A leucine in a loop of a bacterial DUF488 domain-containing protein lay at the heart of this binding site, where the CDR2 and CDR3 loops of a nanobody converged. The nanobody was altered one change at a time, and each round was compared with the running best. Every complex was modelled, so structures and outcomes alike were predictions rather than measurements.

Target sequence: MSHPPVTIHTRRVYEPPQPTDGTRVLVDRLWPRGMRKEDAPFQLWIRDVAPSNELRHWFGHDEARWDEFREKYIAELSTNLSSLQPLLDMARQGPLTLLYAAHDEAHNNAIVLAAYLKDLLSPKKPH

Starting nanobody: QVQLQESGGGLVQAGGSLRLSCAASGFTFSKYNMGWYRQAPGKEREFVAAILNNGITIYADSVKGRFTISRDNAKNTVYLQMNSLKPEDTAVYYCAADRIVGGISADYWGQGTQVTVSS

Structure prediction before any mutation:
Amino acid sequence: MSHPPVTIHTRRVYEPPQPTDGTRVLVDRLWPRGMRKEDAPFQLWIRDVAPSNELRHWFGHDEARWDEFREKYIAELSTNLSSLQPLLDMARQGPLTLLYAAHDEAHNNAIVLAAYLKDLLSPKKPH
Amino acid sequence: QVQLQESGGGLVQAGGSLRLSCAASGFTFSKYNMGWYRQAPGKEREFVAAILNNGITIYADSVKGRFTISRDNAKNTVYLQMNSLKPEDTAVYYCAADRIVGGISADYWGQGTQVTVSS
């Protein structure tokens, strides 16, 4: 049986939840500033899939380093595939939204992770 | 007063089945993620399974395909159906309630129920 199509969104954790978000998972290593646990608008925090502290500090939100950050983060993900299994399992069950705190919506860890997960979940590989 | 009461533990032969139940009171059950954890003698407590408030299930790799978590919001109860039990499943099993799974510790814990799987 073929895999059903998967939907993976990214959204800033401080933006309002959307009805289409499905399961909402924080994928940052650090808890969002100013957010109490009882007010958090998500079900799961999976910090082990976030960039290492070393990589995060090296990147420093420097857009000039974005391409290299992406390559380094993909390398970290490729050596820690077991940590991705909950995300893969959830994405097979319904829509999944990866949440992040960074202000830059185009250059953040969740964008890289979403693309990586979509690639792992592709039902057919080209020859 | 929050209460989580586990039941259904016991002694079973390898290959057998058990169904654990956890009755909850004192909080809005439908808003909480529910989970099962276990602690074997001499080992740290480990995650077994969770069912989120939206019905999504998550399993530890060691129990996938053998254990099934479910919930009944009308009865404020979460269940763990354990099939194909192995001696390494022997542990105290704890029910937990948590607004966010994956934090340092769950908001509420049950007192545990012993599961013993004989070879």

Residues were numbered sequentially along each chain, not by an antibody scheme. The target's leucine, L44, initially lay against binder residues L52, I58, I100 and V101. Around it, binder N33, N54 and T57 hydrogen-bonded to target Q43, T23 and Q93, respectively. Salt bridges joined binder D98 and D107 to target K37, and binder K64 to target D89.

The first round made the CDR1 change N33T, and predicted affinity stayed about the same. The asparagine had hydrogen-bonded to the backbone of target Q43, whereas the shorter threonine only grazed that residue. The bond apparently contributed little on balance, and N33 was retained.

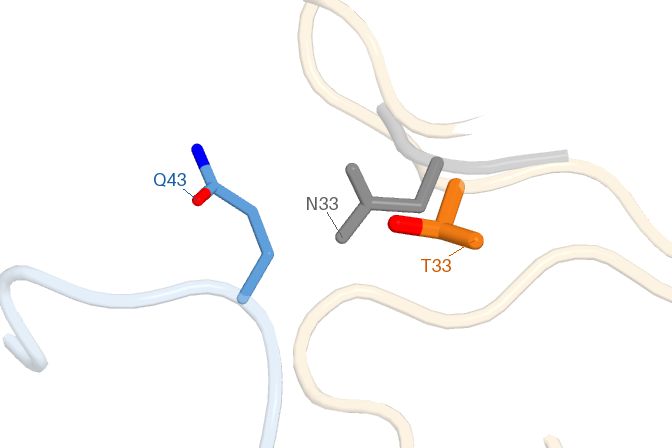
N33T is shown beside target Q43, with the old side chain in gray, the new one in orange and the target in blue. The close-ups each come from a single predicted structure, whose polar contacts are dashed; the discussion ignores those that don't recur across predictions.

In CDR3, I100F lowered predicted affinity. Isoleucine had nestled among target W31, K37, A40, F42, Q43 and L44, but phenylalanine rested on K37 alone. Binder D98 also lost its salt bridge to K37, and binder V101 its backbone hydrogen bond to Q43. The ring probably had the wrong shape for this pocket.

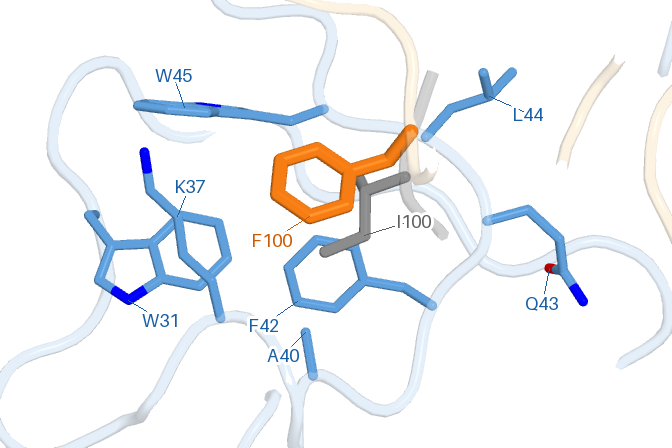
I100F is shown among target W31, K37, F42 and L44.

Predicted affinity hardly moved with G102V, farther along CDR3. Glycine had skimmed target W45 and R47, and valine settled against W45. The added hydrophobic contact brought no clear benefit, so glycine stayed.

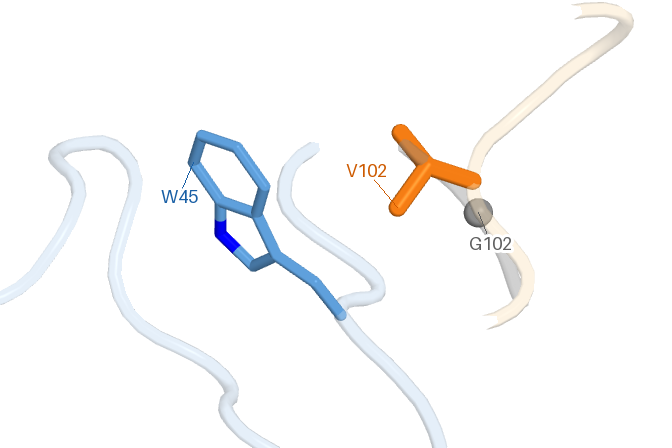
G102V is shown next to target W45.

The CDR2 change I56V gave higher predicted affinity and became the running best. Isoleucine had leaned on target M90 and Q93, in a helix. Valine, a carbon smaller, kept only the M90 contact, while binder N53 gained a hydrogen bond to target Q43. Trimming the side chain may have let the loop sit more comfortably.

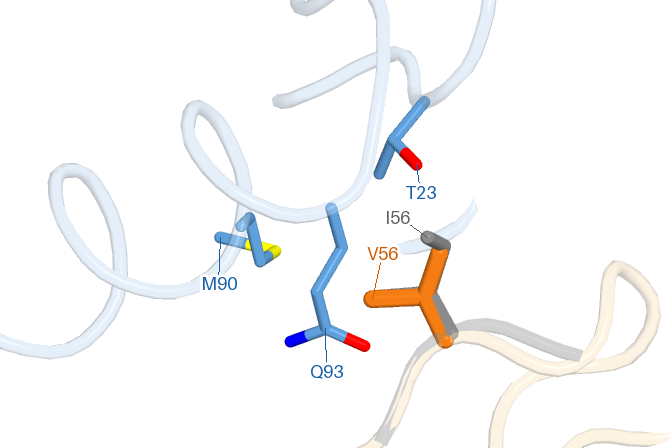
I56V is shown with target T23, M90 and Q93.

On that background, I100D made predicted affinity far lower. Isoleucine had been seated against target K37, F42 and L44, but aspartate made only glancing contacts, and binder V101 lost its backbone hydrogen bonds to target Q43 and W45. Burying a charge means stripping away its water, a cost that the nearby lysine apparently could not repay.

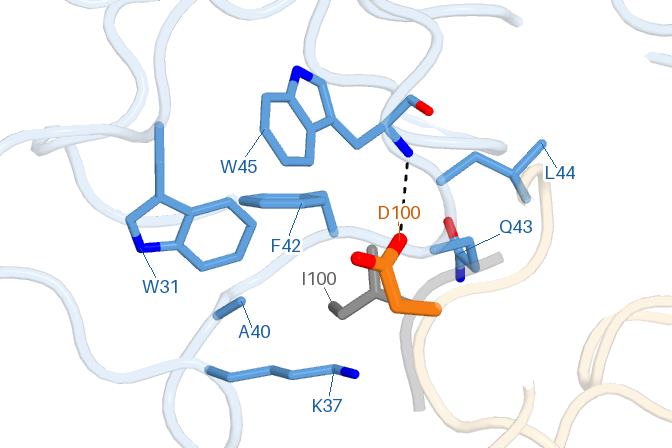
I100D is shown among target W31, K37, F42 and L44.

The next round tried I58A in CDR2, and predicted affinity was much lower. Isoleucine had covered target M90, whereas alanine merely brushed target P86. A methyl group was probably too short to reach the methionine and maintain hydrophobic contact with the helix.

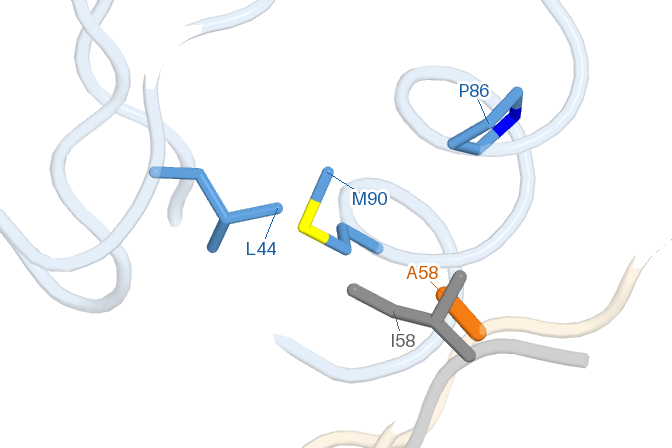
I58A is shown with target L44, P86 and M90.

S105E, in CDR3, left predicted affinity essentially unchanged. Serine had been in marginal contact with target K37, and glutamate found no lasting partner. Placing an acid near a lysine did not guarantee a salt bridge, and the change was dropped.

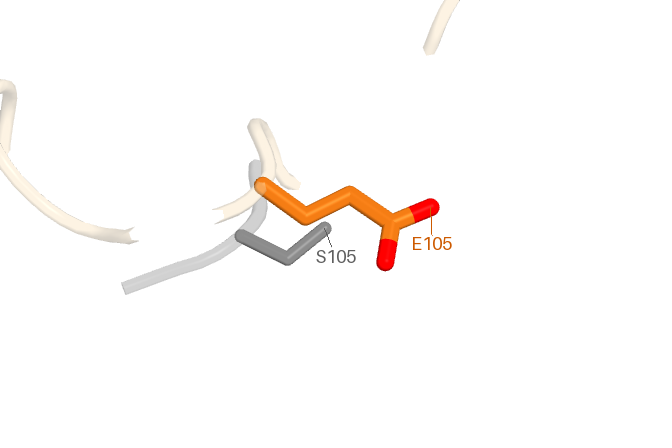
S105E is shown with no target residue close enough to be drawn.

Predicted affinity was lower after L52F in CDR2. Leucine had rested on target L44, and phenylalanine reached target T23 and M90 as well, while binder V56 picked up target Q93. These added contacts did not explain the decline, though a rigid ring may have fitted with some strain.

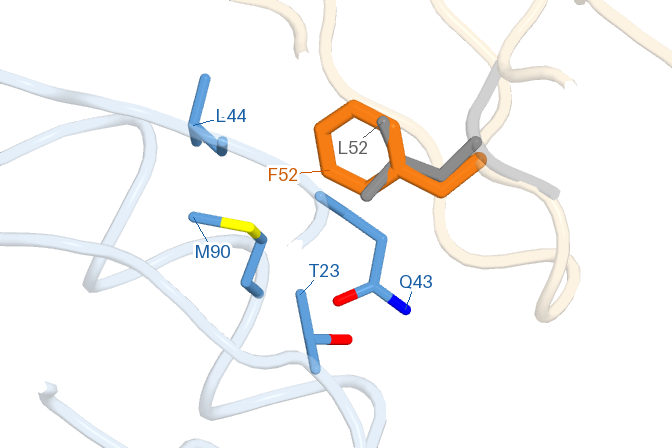
L52F is shown with target T23, Q43, L44 and M90.

Nearby, N54K led to far lower predicted affinity. The asparagine's hydrogen bond to target T23 disappeared, and lysine formed nothing stable in its place. A short, neutral amide seemed better matched to this strand threonine than a long, charged chain.

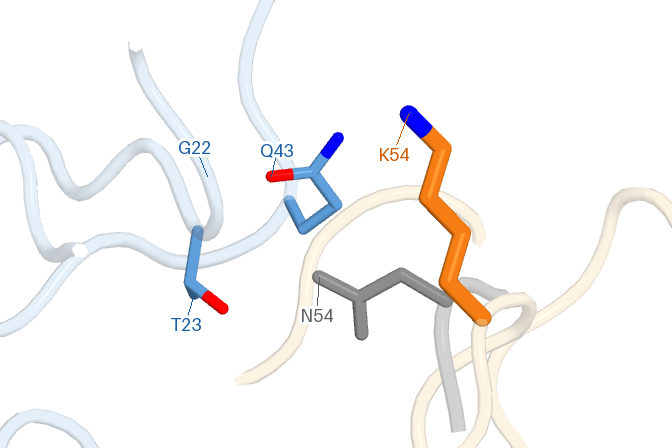
N54K is shown near target G22, T23 and Q43.

With I100V, predicted affinity was higher, and the change joined I56V in the running best. Valine kept the isoleucine's contacts with target K37, F42 and L44 and added W31. Binder N33 and L52 closed against target Q43 and binder V56 against target Q93, although binder V101 slipped off L44. A smaller side chain with the same branching may have let the surrounding interface draw closer.

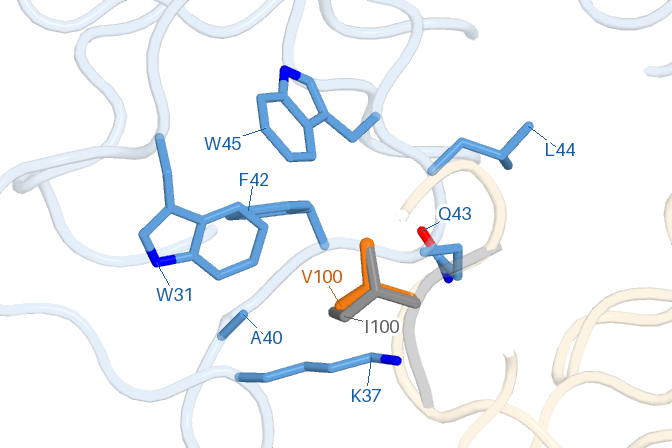
I100V is shown among target W31, K37, F42 and L44.

At the neighbouring position, V101L produced about the same predicted affinity. Leucine preserved the valine's backbone hydrogen bonds to target Q43 and W45 and added contact with L44, but the backbone of binder S105 lost a hydrogen bond to target K37. Gain and loss may have cancelled, and valine remained.

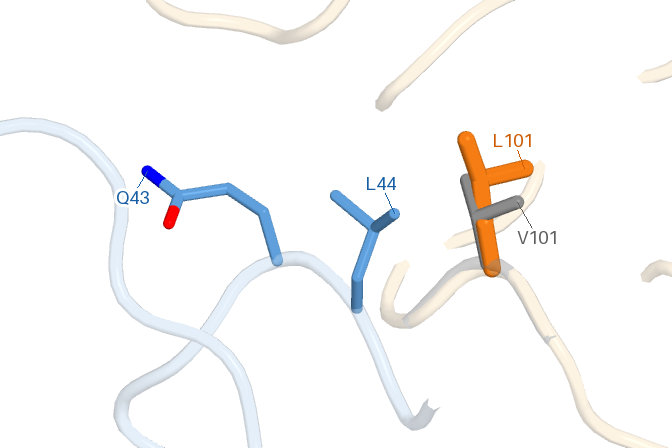
V101L is shown beside target Q43 and L44.

A round with L52Y ended in much lower predicted affinity. Leucine had lain against target Q43 and L44, whereas tyrosine met L44 and M90. Binder N33, V56 and I58 lost their packing against target Q43, Q93 and L44, respectively. Binder R99 gained a hydrogen bond to the backbone of target A40, and binder V101 regained L44, but the bulky ring seemed to disturb more than these contacts restored.

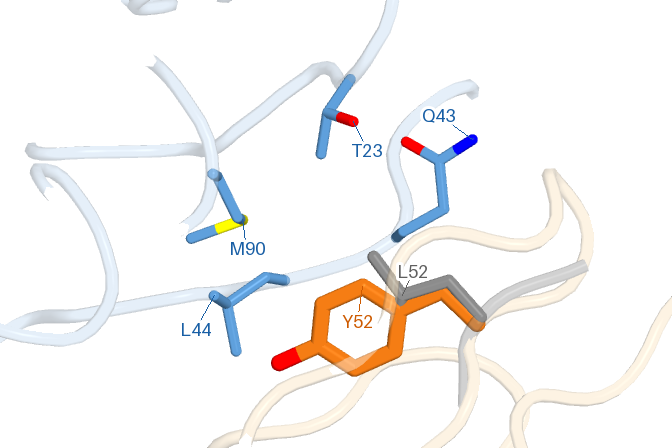
L52Y is shown with target T23, Q43, L44 and M90.

The CDR3 change R99Q made no appreciable difference to predicted affinity. Arginine had hydrogen-bonded to the backbone of target E38, while glutamine simply lay against that residue. The bond from binder S105 to target K37 also vanished, suggesting that neither bond was essential. The running best kept arginine.

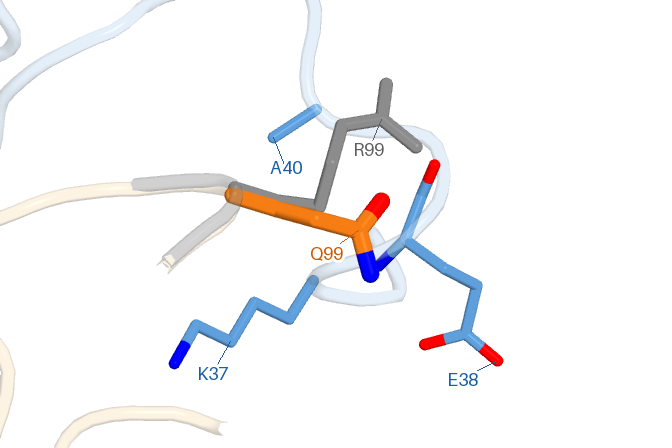
R99Q is shown near target K37, E38 and A40.

Predicted affinity came out far lower for V100L. Leucine touched the same target residues as valine: W31, K37, F42 and L44. Elsewhere, binder N33 and L52 no longer pressed on target Q43, and binder I58 left L44 as binder V101 returned to it. Leucine branches one carbon farther from the backbone than valine or isoleucine, and that shape may have shifted how the nanobody sat.

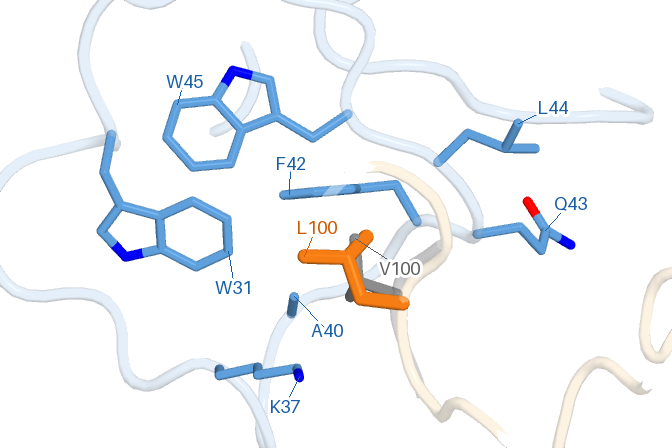
V100L is shown among target W31, K37, F42 and L44.

V101N resulted in lower predicted affinity. Valine's backbone hydrogen bonds to target Q43 and W45 gave way to faint contacts with K37, L44 and W45. Binder N33, V56 and I58 also lost packing, although binder N54 reached target Q43 and binder R99 bonded to target A40. Since leucine had preserved the backbone pairing, a hydrophobic side chain probably helped hold this segment in place.

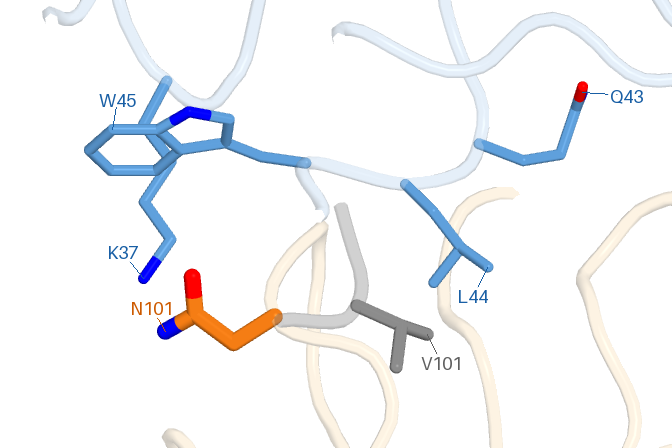
V101N is shown with target K37, Q43, L44 and W45.

When L52G was tried, predicted affinity was far lower. Leucine had bridged target Q43 and L44, but the glycine variant could not be placed reliably on the target, so its contacts were unknown. Removing the side chain plausibly left a gap and made CDR2 more flexible.

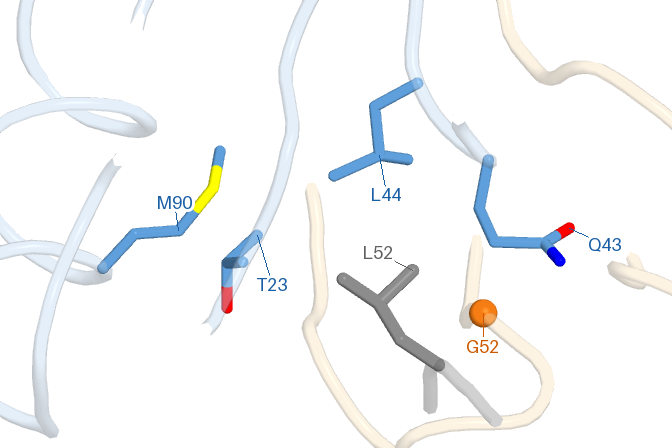
L52G is shown with target T23, Q43, L44 and M90.

The best design overall carried I56V and I100V. Its predicted affinity was far higher than that of the starting nanobody, and its interface was modelled with confidence.

Final nanobody: QVQLQESGGGLVQAGGSLRLSCAASGFTFSKYNMGWYRQAPGKEREFVAAILNNGVTIYADSVKGRFTISRDNAKNTVYLQMNSLKPEDTAVYYCAADRVVGGISADYWGQGTQVTVSS

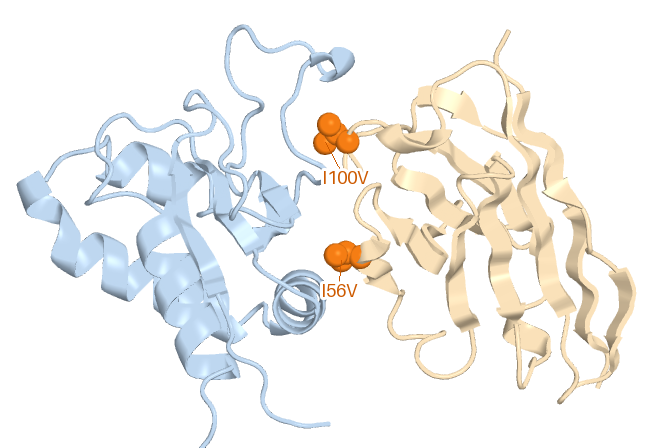
The whole final complex is shown with the target in pale blue, the binder in pale orange and the side chains changed by I56V and I100V as orange spheres.

The predictions favored a binder with closely fitted aliphatic side chains around target L44 and M90. In CDR3, that meant a small, beta-branched valine at position 100, facing target W31, K37, F42 and L44, and valine or leucine at 101, with its backbone paired to target Q43 and W45. In CDR2, they favored leucine at 52, valine at 56 and isoleucine at 58, with asparagine at 54 to hydrogen-bond to target T23. The polar contacts of binder T57, K64, D98 and D107 were present in the final design, but those positions were never varied. Positions 33, 99, 102 and 105 each tolerated the one change tried, without gain.

The predictions argued against aromatic rings at 52 or 100, aspartate or leucine at 100, lysine at 54, asparagine at 101, and cutting 52 back to glycine or 58 to alanine. On this target, they favored side chains of matching shape over added bulk or charge.